The binder covers a surface of the SpoIIAA-like protein from Lentibacter formed by two helical stretches and the loops that follow them, where nonpolar side chains lie among charged ones and exposed backbone.

Target sequence: MPVTYEILDAPEAVLARYTGVVSLSEITTMFRDYMRDDCFSLSRPHIADIRDFDSQNVGFAEIYSLFSMYGRCYSETGERMRVAIIAPNEVAFGMSRIFENLTEQSDWASTAIFESLDDAKTWIKTNTCTAP

Starting nanobody: EVQLVESGGGLVKPGGSLRLSCAASGFTEFIKYMAWFRQAPGKEREFVSAIDFKGNTYYADSVKGRFTISRDNAKNSLYLQMNSLRAEDTAVYYCAALRDNKDPTPPSNWHKWGQGTLVTVSS

Here is the predicted structure of the unmutated complex.
Amino acid sequence: MPVTYEILDAPEAVLARYTGVVSLSEITTMFRDYMRDDCFSLSRPHIADIRDFDSQNVGFAEIYSLFSMYGRCYSETGERMRVAIIAPNEVAFGMSRIFENLTEQSDWASTAIFESLDDAKTWIKTNTCTAP
Amino acid sequence: EVQLVESGGGLVKPGGSLRLSCAASGFTEFIKYMAWFRQAPGKEREFVSAIDFKGNTYYADSVKGRFTISRDNAKNSLYLQMNSLRAEDTAVYYCAALRDNKDPTPPSNWHKWGQGTLVTVSS
């Protein structure tokens, strides 16, 4: 499966792993599956592991579509969607920056970009919006 | 965003019946619970009944056996059949939607509310 999710307890999070060529429809299907999971929570932070992700099928329009869908789910709920993206330092993807910029302009989401799972977990625990 | 509009409230004598309706429109995808709450004058809003996306139903003890919640997914509508009405059922009834797997009974866990419909039970 090119994108899968796993529920983590320590720290509490949902971890999505992106592997190879991934389409918008595959990402949205994974999110819909998570939304229907009995463990789903609006307050549960997200970790998106894109270190092995090939972004050839995901550009600005796809990222905006994802942002819009998340907004329909999270806006006006009183909960903030927190997203930690794990991307390689030298190859931080343009889509990660696009998504971060979109969420920065919103009142319902916070995004930060990291090079390791450990750093993402630390940010989740502190819930800070600090950039490196 | 989802919009919720209640209807069907009115004046009824004790022992009578009413059927409340709630029409949901807009982004109705991923709603985990829909519910009826009520608020009597001078009181806090209280849970009446809920139905989850799997169809399980929940009732406050004070209404069990008298009220029946149901849903029509094709019409995006929620209903509350209220039978054997009592004076203490007098309240504004609110439809609510919840996109989270929280305990559905505290009103503070809910984020989408209708404007309410008044039910008066009086001789």

The structures here are predictions, and every binding outcome is inferred from them, with nothing measured. Numbering is sequential along each chain and follows no antibody scheme. Each variant makes one swap in the reference, the best design so far, which is initially the starting nanobody.

## N to I at position 101

For binding to the target, N to I at position 101 in CDR3 is predicted to be very harmful. The asparagine hydrogen-bonds to the backbone of target D37, D38 and F40. An isoleucine side chain cannot do this, which may be why the variant has no reliable placement on the target.

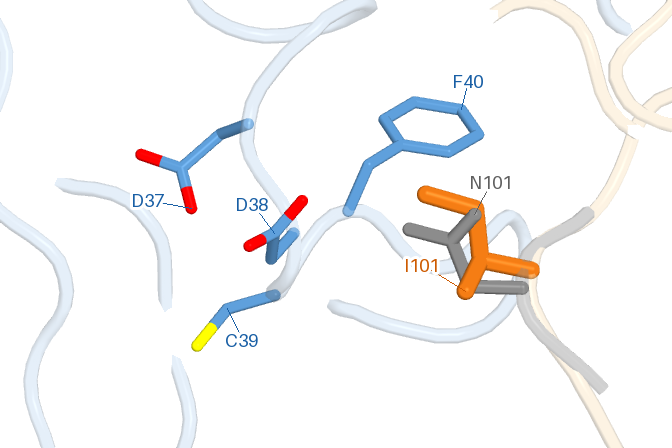
N to I at position 101, with the old side chain gray, the new one orange, and target D37, D38, C39 and F40 blue. These views use one predicted model apiece and draw its polar contacts as dashes; the discussion ignores those that don't recur across predictions.

## K to Q at position 32

Calculations indicate that K to Q at position 32 in CDR1 favors complex formation, and this variant becomes the reference. Both side chains hydrogen-bond to the backbone of target M35 and rest against F40, so local contacts do not explain the gain. Elsewhere, binder F30, F53 and N101 gain packing against target M69, R36 and F40 respectively, while N101 loses its bond to target D37.

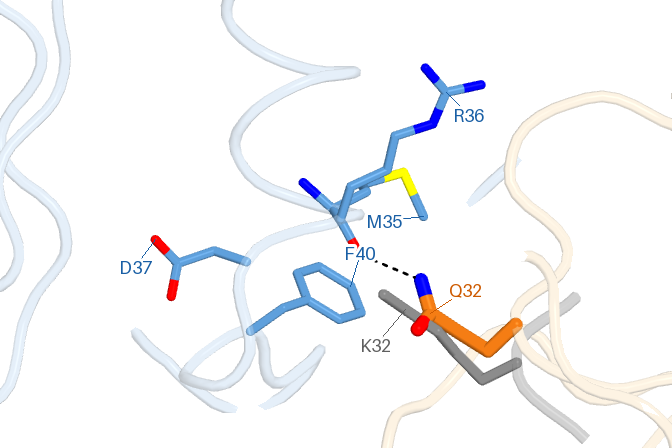
K to Q at position 32, beside target M35, R36, D37 and F40.

## D to Y at position 100

With D to Y at position 100 in CDR3, predicted binding suffers greatly. The aspartate lies against target L42 and hydrogen-bonds to its backbone, though close to the like charge of target E79. Tyrosine removes that charge yet leaves no convincing complex, perhaps because the ring is too bulky here.

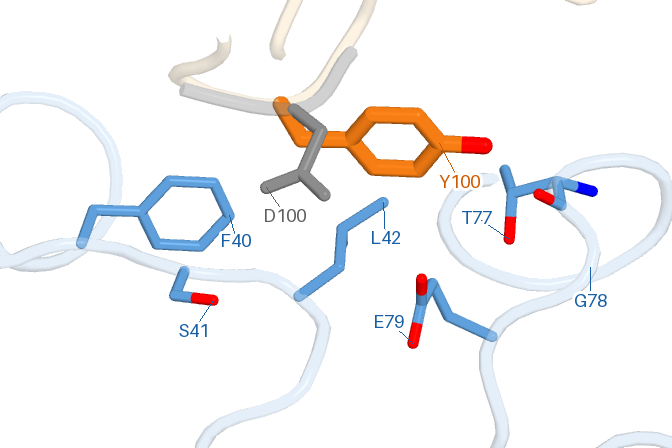
D to Y at position 100, laid onto the reference pose, near target S41, L42 and E79.

## H to S at position 111

Within CDR3, H to S at position 111 disfavors modelled binding. The histidine leans on target T77, whereas serine only grazes E76 and T77 and is probably too short to replace the ring.

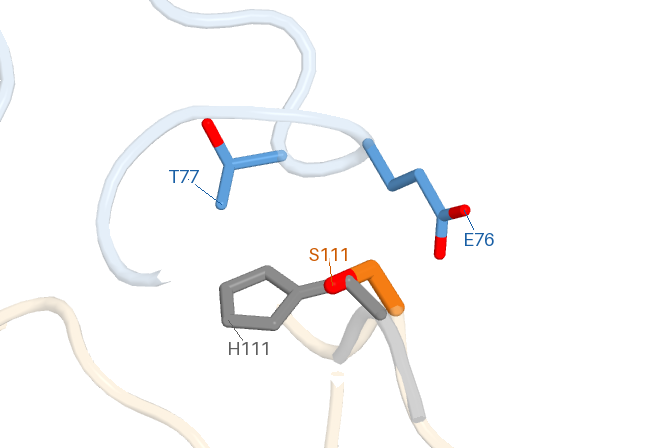
H to S at position 111, with target E76 and T77.

## N to V at position 101

N to V at position 101 is predicted to reduce affinity. Valine keeps the packing against target F40 but gives up the hydrogen bonds to the D38 and F40 backbone, suggesting that nonpolar contact alone is a poor substitute on this loop.

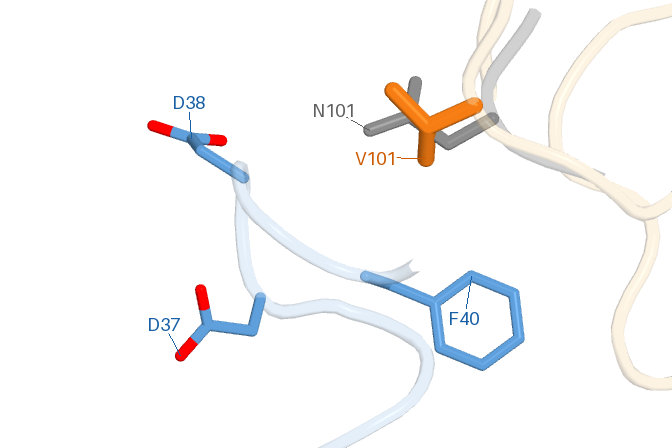
N to V at position 101, beside target D37, D38 and F40.

## R to K at position 99

In short, the prediction for R to K at position 99 in CDR3 is much worse. The arginine lies against target C73, and the lysine variant cannot be placed with confidence. Both are positive, so arginine's broad, flat end may matter more than its charge.

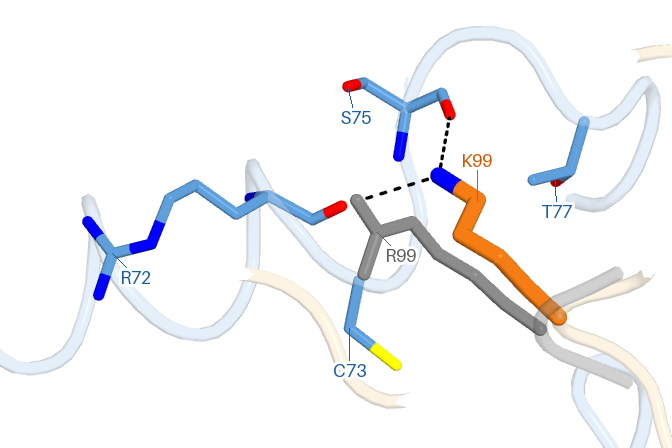
R to K at position 99, near target R72, C73, S75 and T77.

## R to W at position 99

For predicted binding, R to W at position 99 is beneficial, and the swap joins Q32 in the reference. Tryptophan keeps the contact with target C73 and extends across E76 and T77, plausibly because a wide ring suits this junction of helix and loop. Binder V2 also gains packing and a backbone hydrogen bond with target E76. Binder F30 trades target R32 for R72, and binder F27 leaves C73.

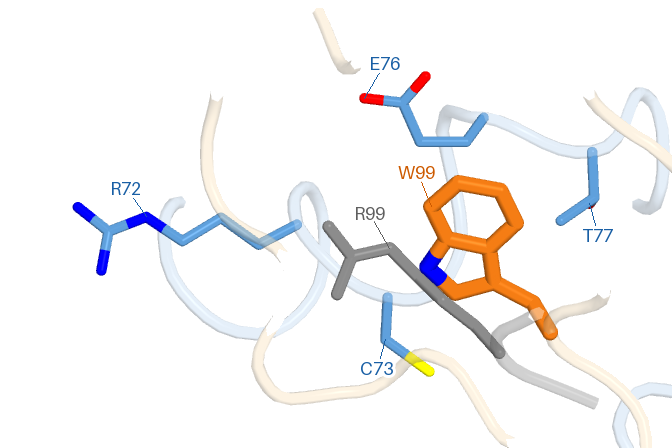
R to W at position 99, with target R72, C73, E76 and T77.

## F to L at position 30

Calculations indicate that F to L at position 30 in CDR1 strongly disfavors complex formation. The phenylalanine spans both helices, touching target F31, M35, M69, R72 and C73. Leucine reaches only M35, and binder W99 and K112 lose packing against target C73 and E76 respectively. Hydrophobicity without the ring's size and shape appears insufficient.

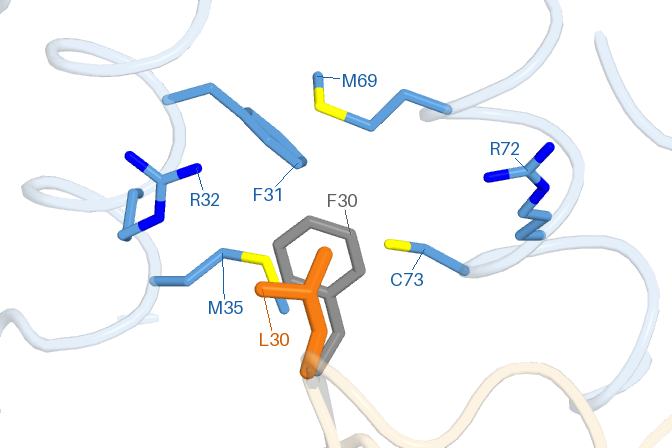
F to L at position 30, among target F31, M35, M69, R72 and C73.

## F to E at position 30

With F to E at position 30, modelled binding suffers severely. The ring's packing across the helices gives way to a complex with no dependable arrangement. Burying a carboxylate in this largely nonpolar patch is likely to be costly.

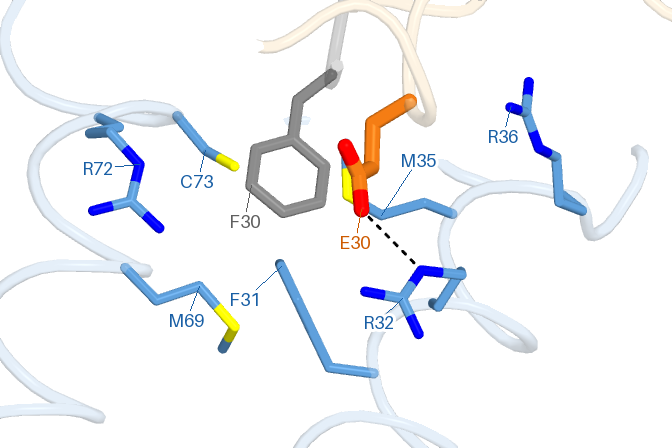
F to E at position 30, among target F31, M35, M69, R72 and C73.

## H to Y at position 111

H to Y at position 111 is expected to disfavor binding. Tyrosine keeps target T77 and adds L42, while binder E29, F30 and W99 gain contacts too. However, binder V2 loses its hold on target E76, and F30 leaves target R72. The larger ring may shift the binder at a net cost, though the contacts alone do not settle this.

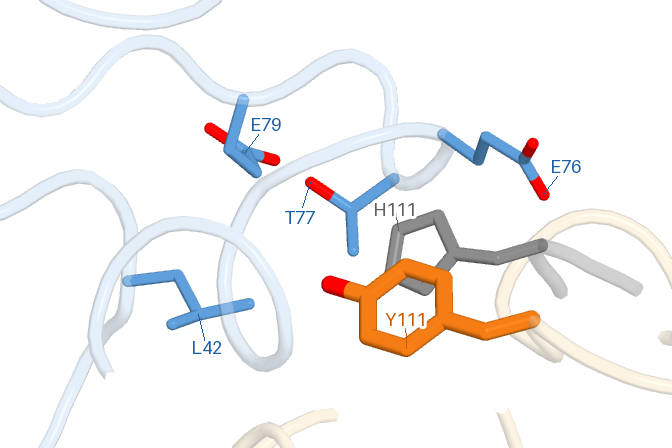
H to Y at position 111, near target L42, E76, T77 and E79.

## N to G at position 101

N to G at position 101 sharply reduces predicted affinity. Glycine has no side chain to bond to the backbone of target D38 or cover F40, and the variant's position on the target is unresolved. Added flexibility in CDR3 may compound the loss.

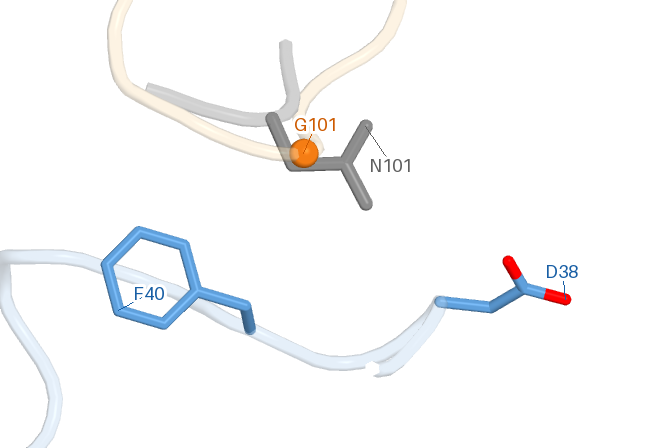
N to G at position 101, with target D38 and F40.

## W to Y at position 99

In a word, the computed outcome of W to Y at position 99 is worse. Tyrosine retains target T77 but loses C73 and E76. Binder V2 also stops packing against E76, although binder E1 gains a backbone hydrogen bond to it. The smaller aromatic seems unable to span the patch.

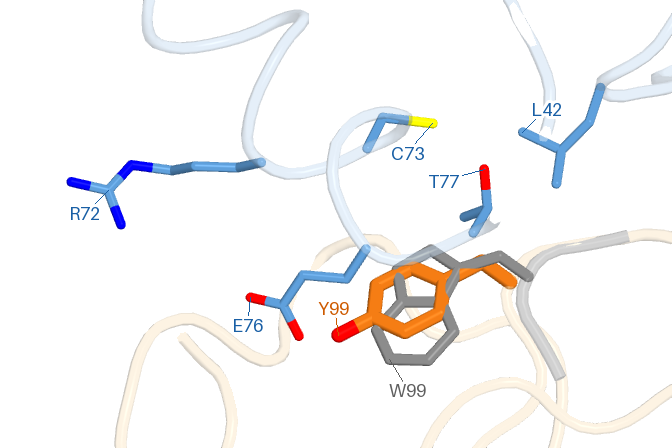
W to Y at position 99, beside target C73, E76 and T77.

## E to S at position 29

For binding to the target, E to S at position 29 in CDR1 is predicted to be very harmful. The glutamate lies along target R32 and forms a salt bridge with it, while the short, neutral serine makes no lasting contact. Binder F30 and K112 also lose packing against target R72 and E76 respectively, so the charge pair may help seat the binder.

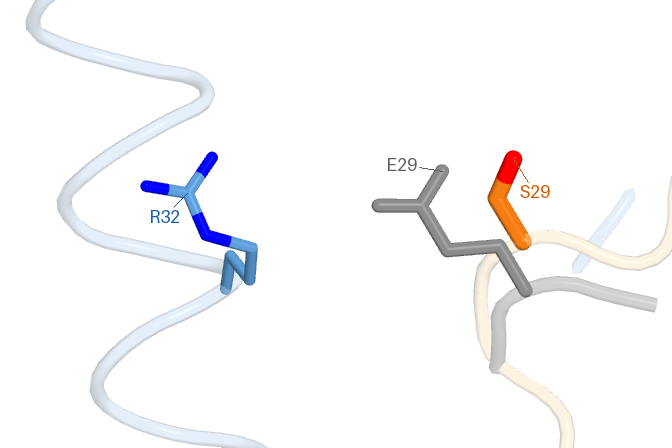
E to S at position 29, with target R32.

## F to M at position 53

Calculations indicate that F to M at position 53 in CDR2 favors complex formation, and the swap is carried into the reference. Both residues rest against target R36, so the contacts offer no explanation. Flexible methionine might simply fit the arginine more comfortably.

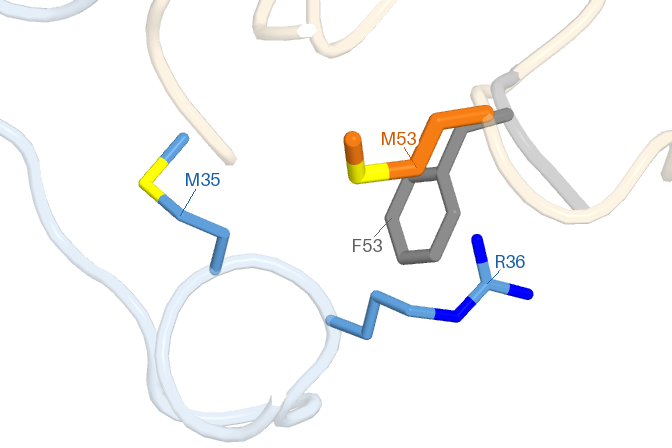
F to M at position 53, beside target M35 and R36.

## W to N at position 99

With W to N at position 99, predicted binding suffers greatly. Asparagine hydrogen-bonds to the backbone of target C73 in place of R72, but the packing across C73, E76 and T77 disappears. Binder V2 loses target E76, and binder Q32 loses its bond to target M35. Target E79 gains a salt bridge with binder K102 but also sits near the like charge of binder D100. A small polar group apparently cannot replace the ring's surface.

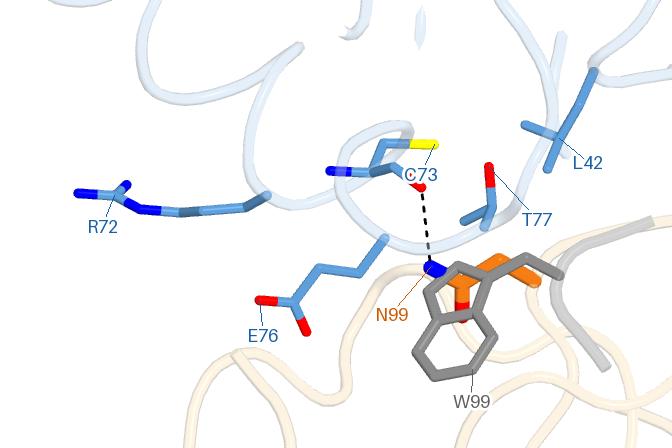
W to N at position 99, with target R72, C73, E76 and T77.

## What the target wants

The best design combines K to Q at position 32, F to M at position 53 and R to W at position 99. It is predicted to bind far better than the start, with moderate confidence in the modelled interface.

Final sequence: EVQLVESGGGLVKPGGSLRLSCAASGFTEFIQYMAWFRQAPGKEREFVSAIDMKGNTYYADSVKGRFTISRDNAKNSLYLQMNSLRAEDTAVYYCAALWDNKDPTPPSNWHKWGQGTLVTVSS

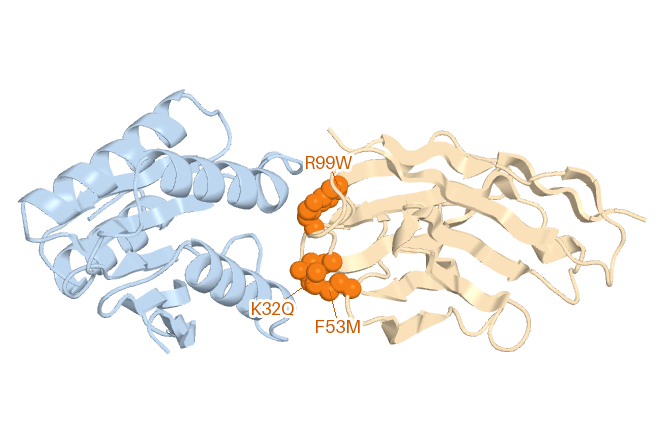
The whole final complex, with the target pale blue, the binder pale orange and the side chains that differ from the start as orange spheres.

The predictions favor a binder built around large aromatics: F30 between the target's helices, and W99 across target C73, E76 and T77. Around them, they favor an acidic E29 paired with target R32, and the compact polar D100 and N101 bonded to the target's loop backbone. Glutamine at 32, methionine at 53 and histidine at 111 are preferred among the residues compared, for less certain reasons.

They argue against a smaller or charged residue at 30, a narrower side chain at 99, removing the acid at 29, a bulky ring at 100, and losing side-chain hydrogen bonding at 101. Extra contact does not guarantee better predicted binding, as tyrosine at 111 shows, so each swap is best judged across the whole interface.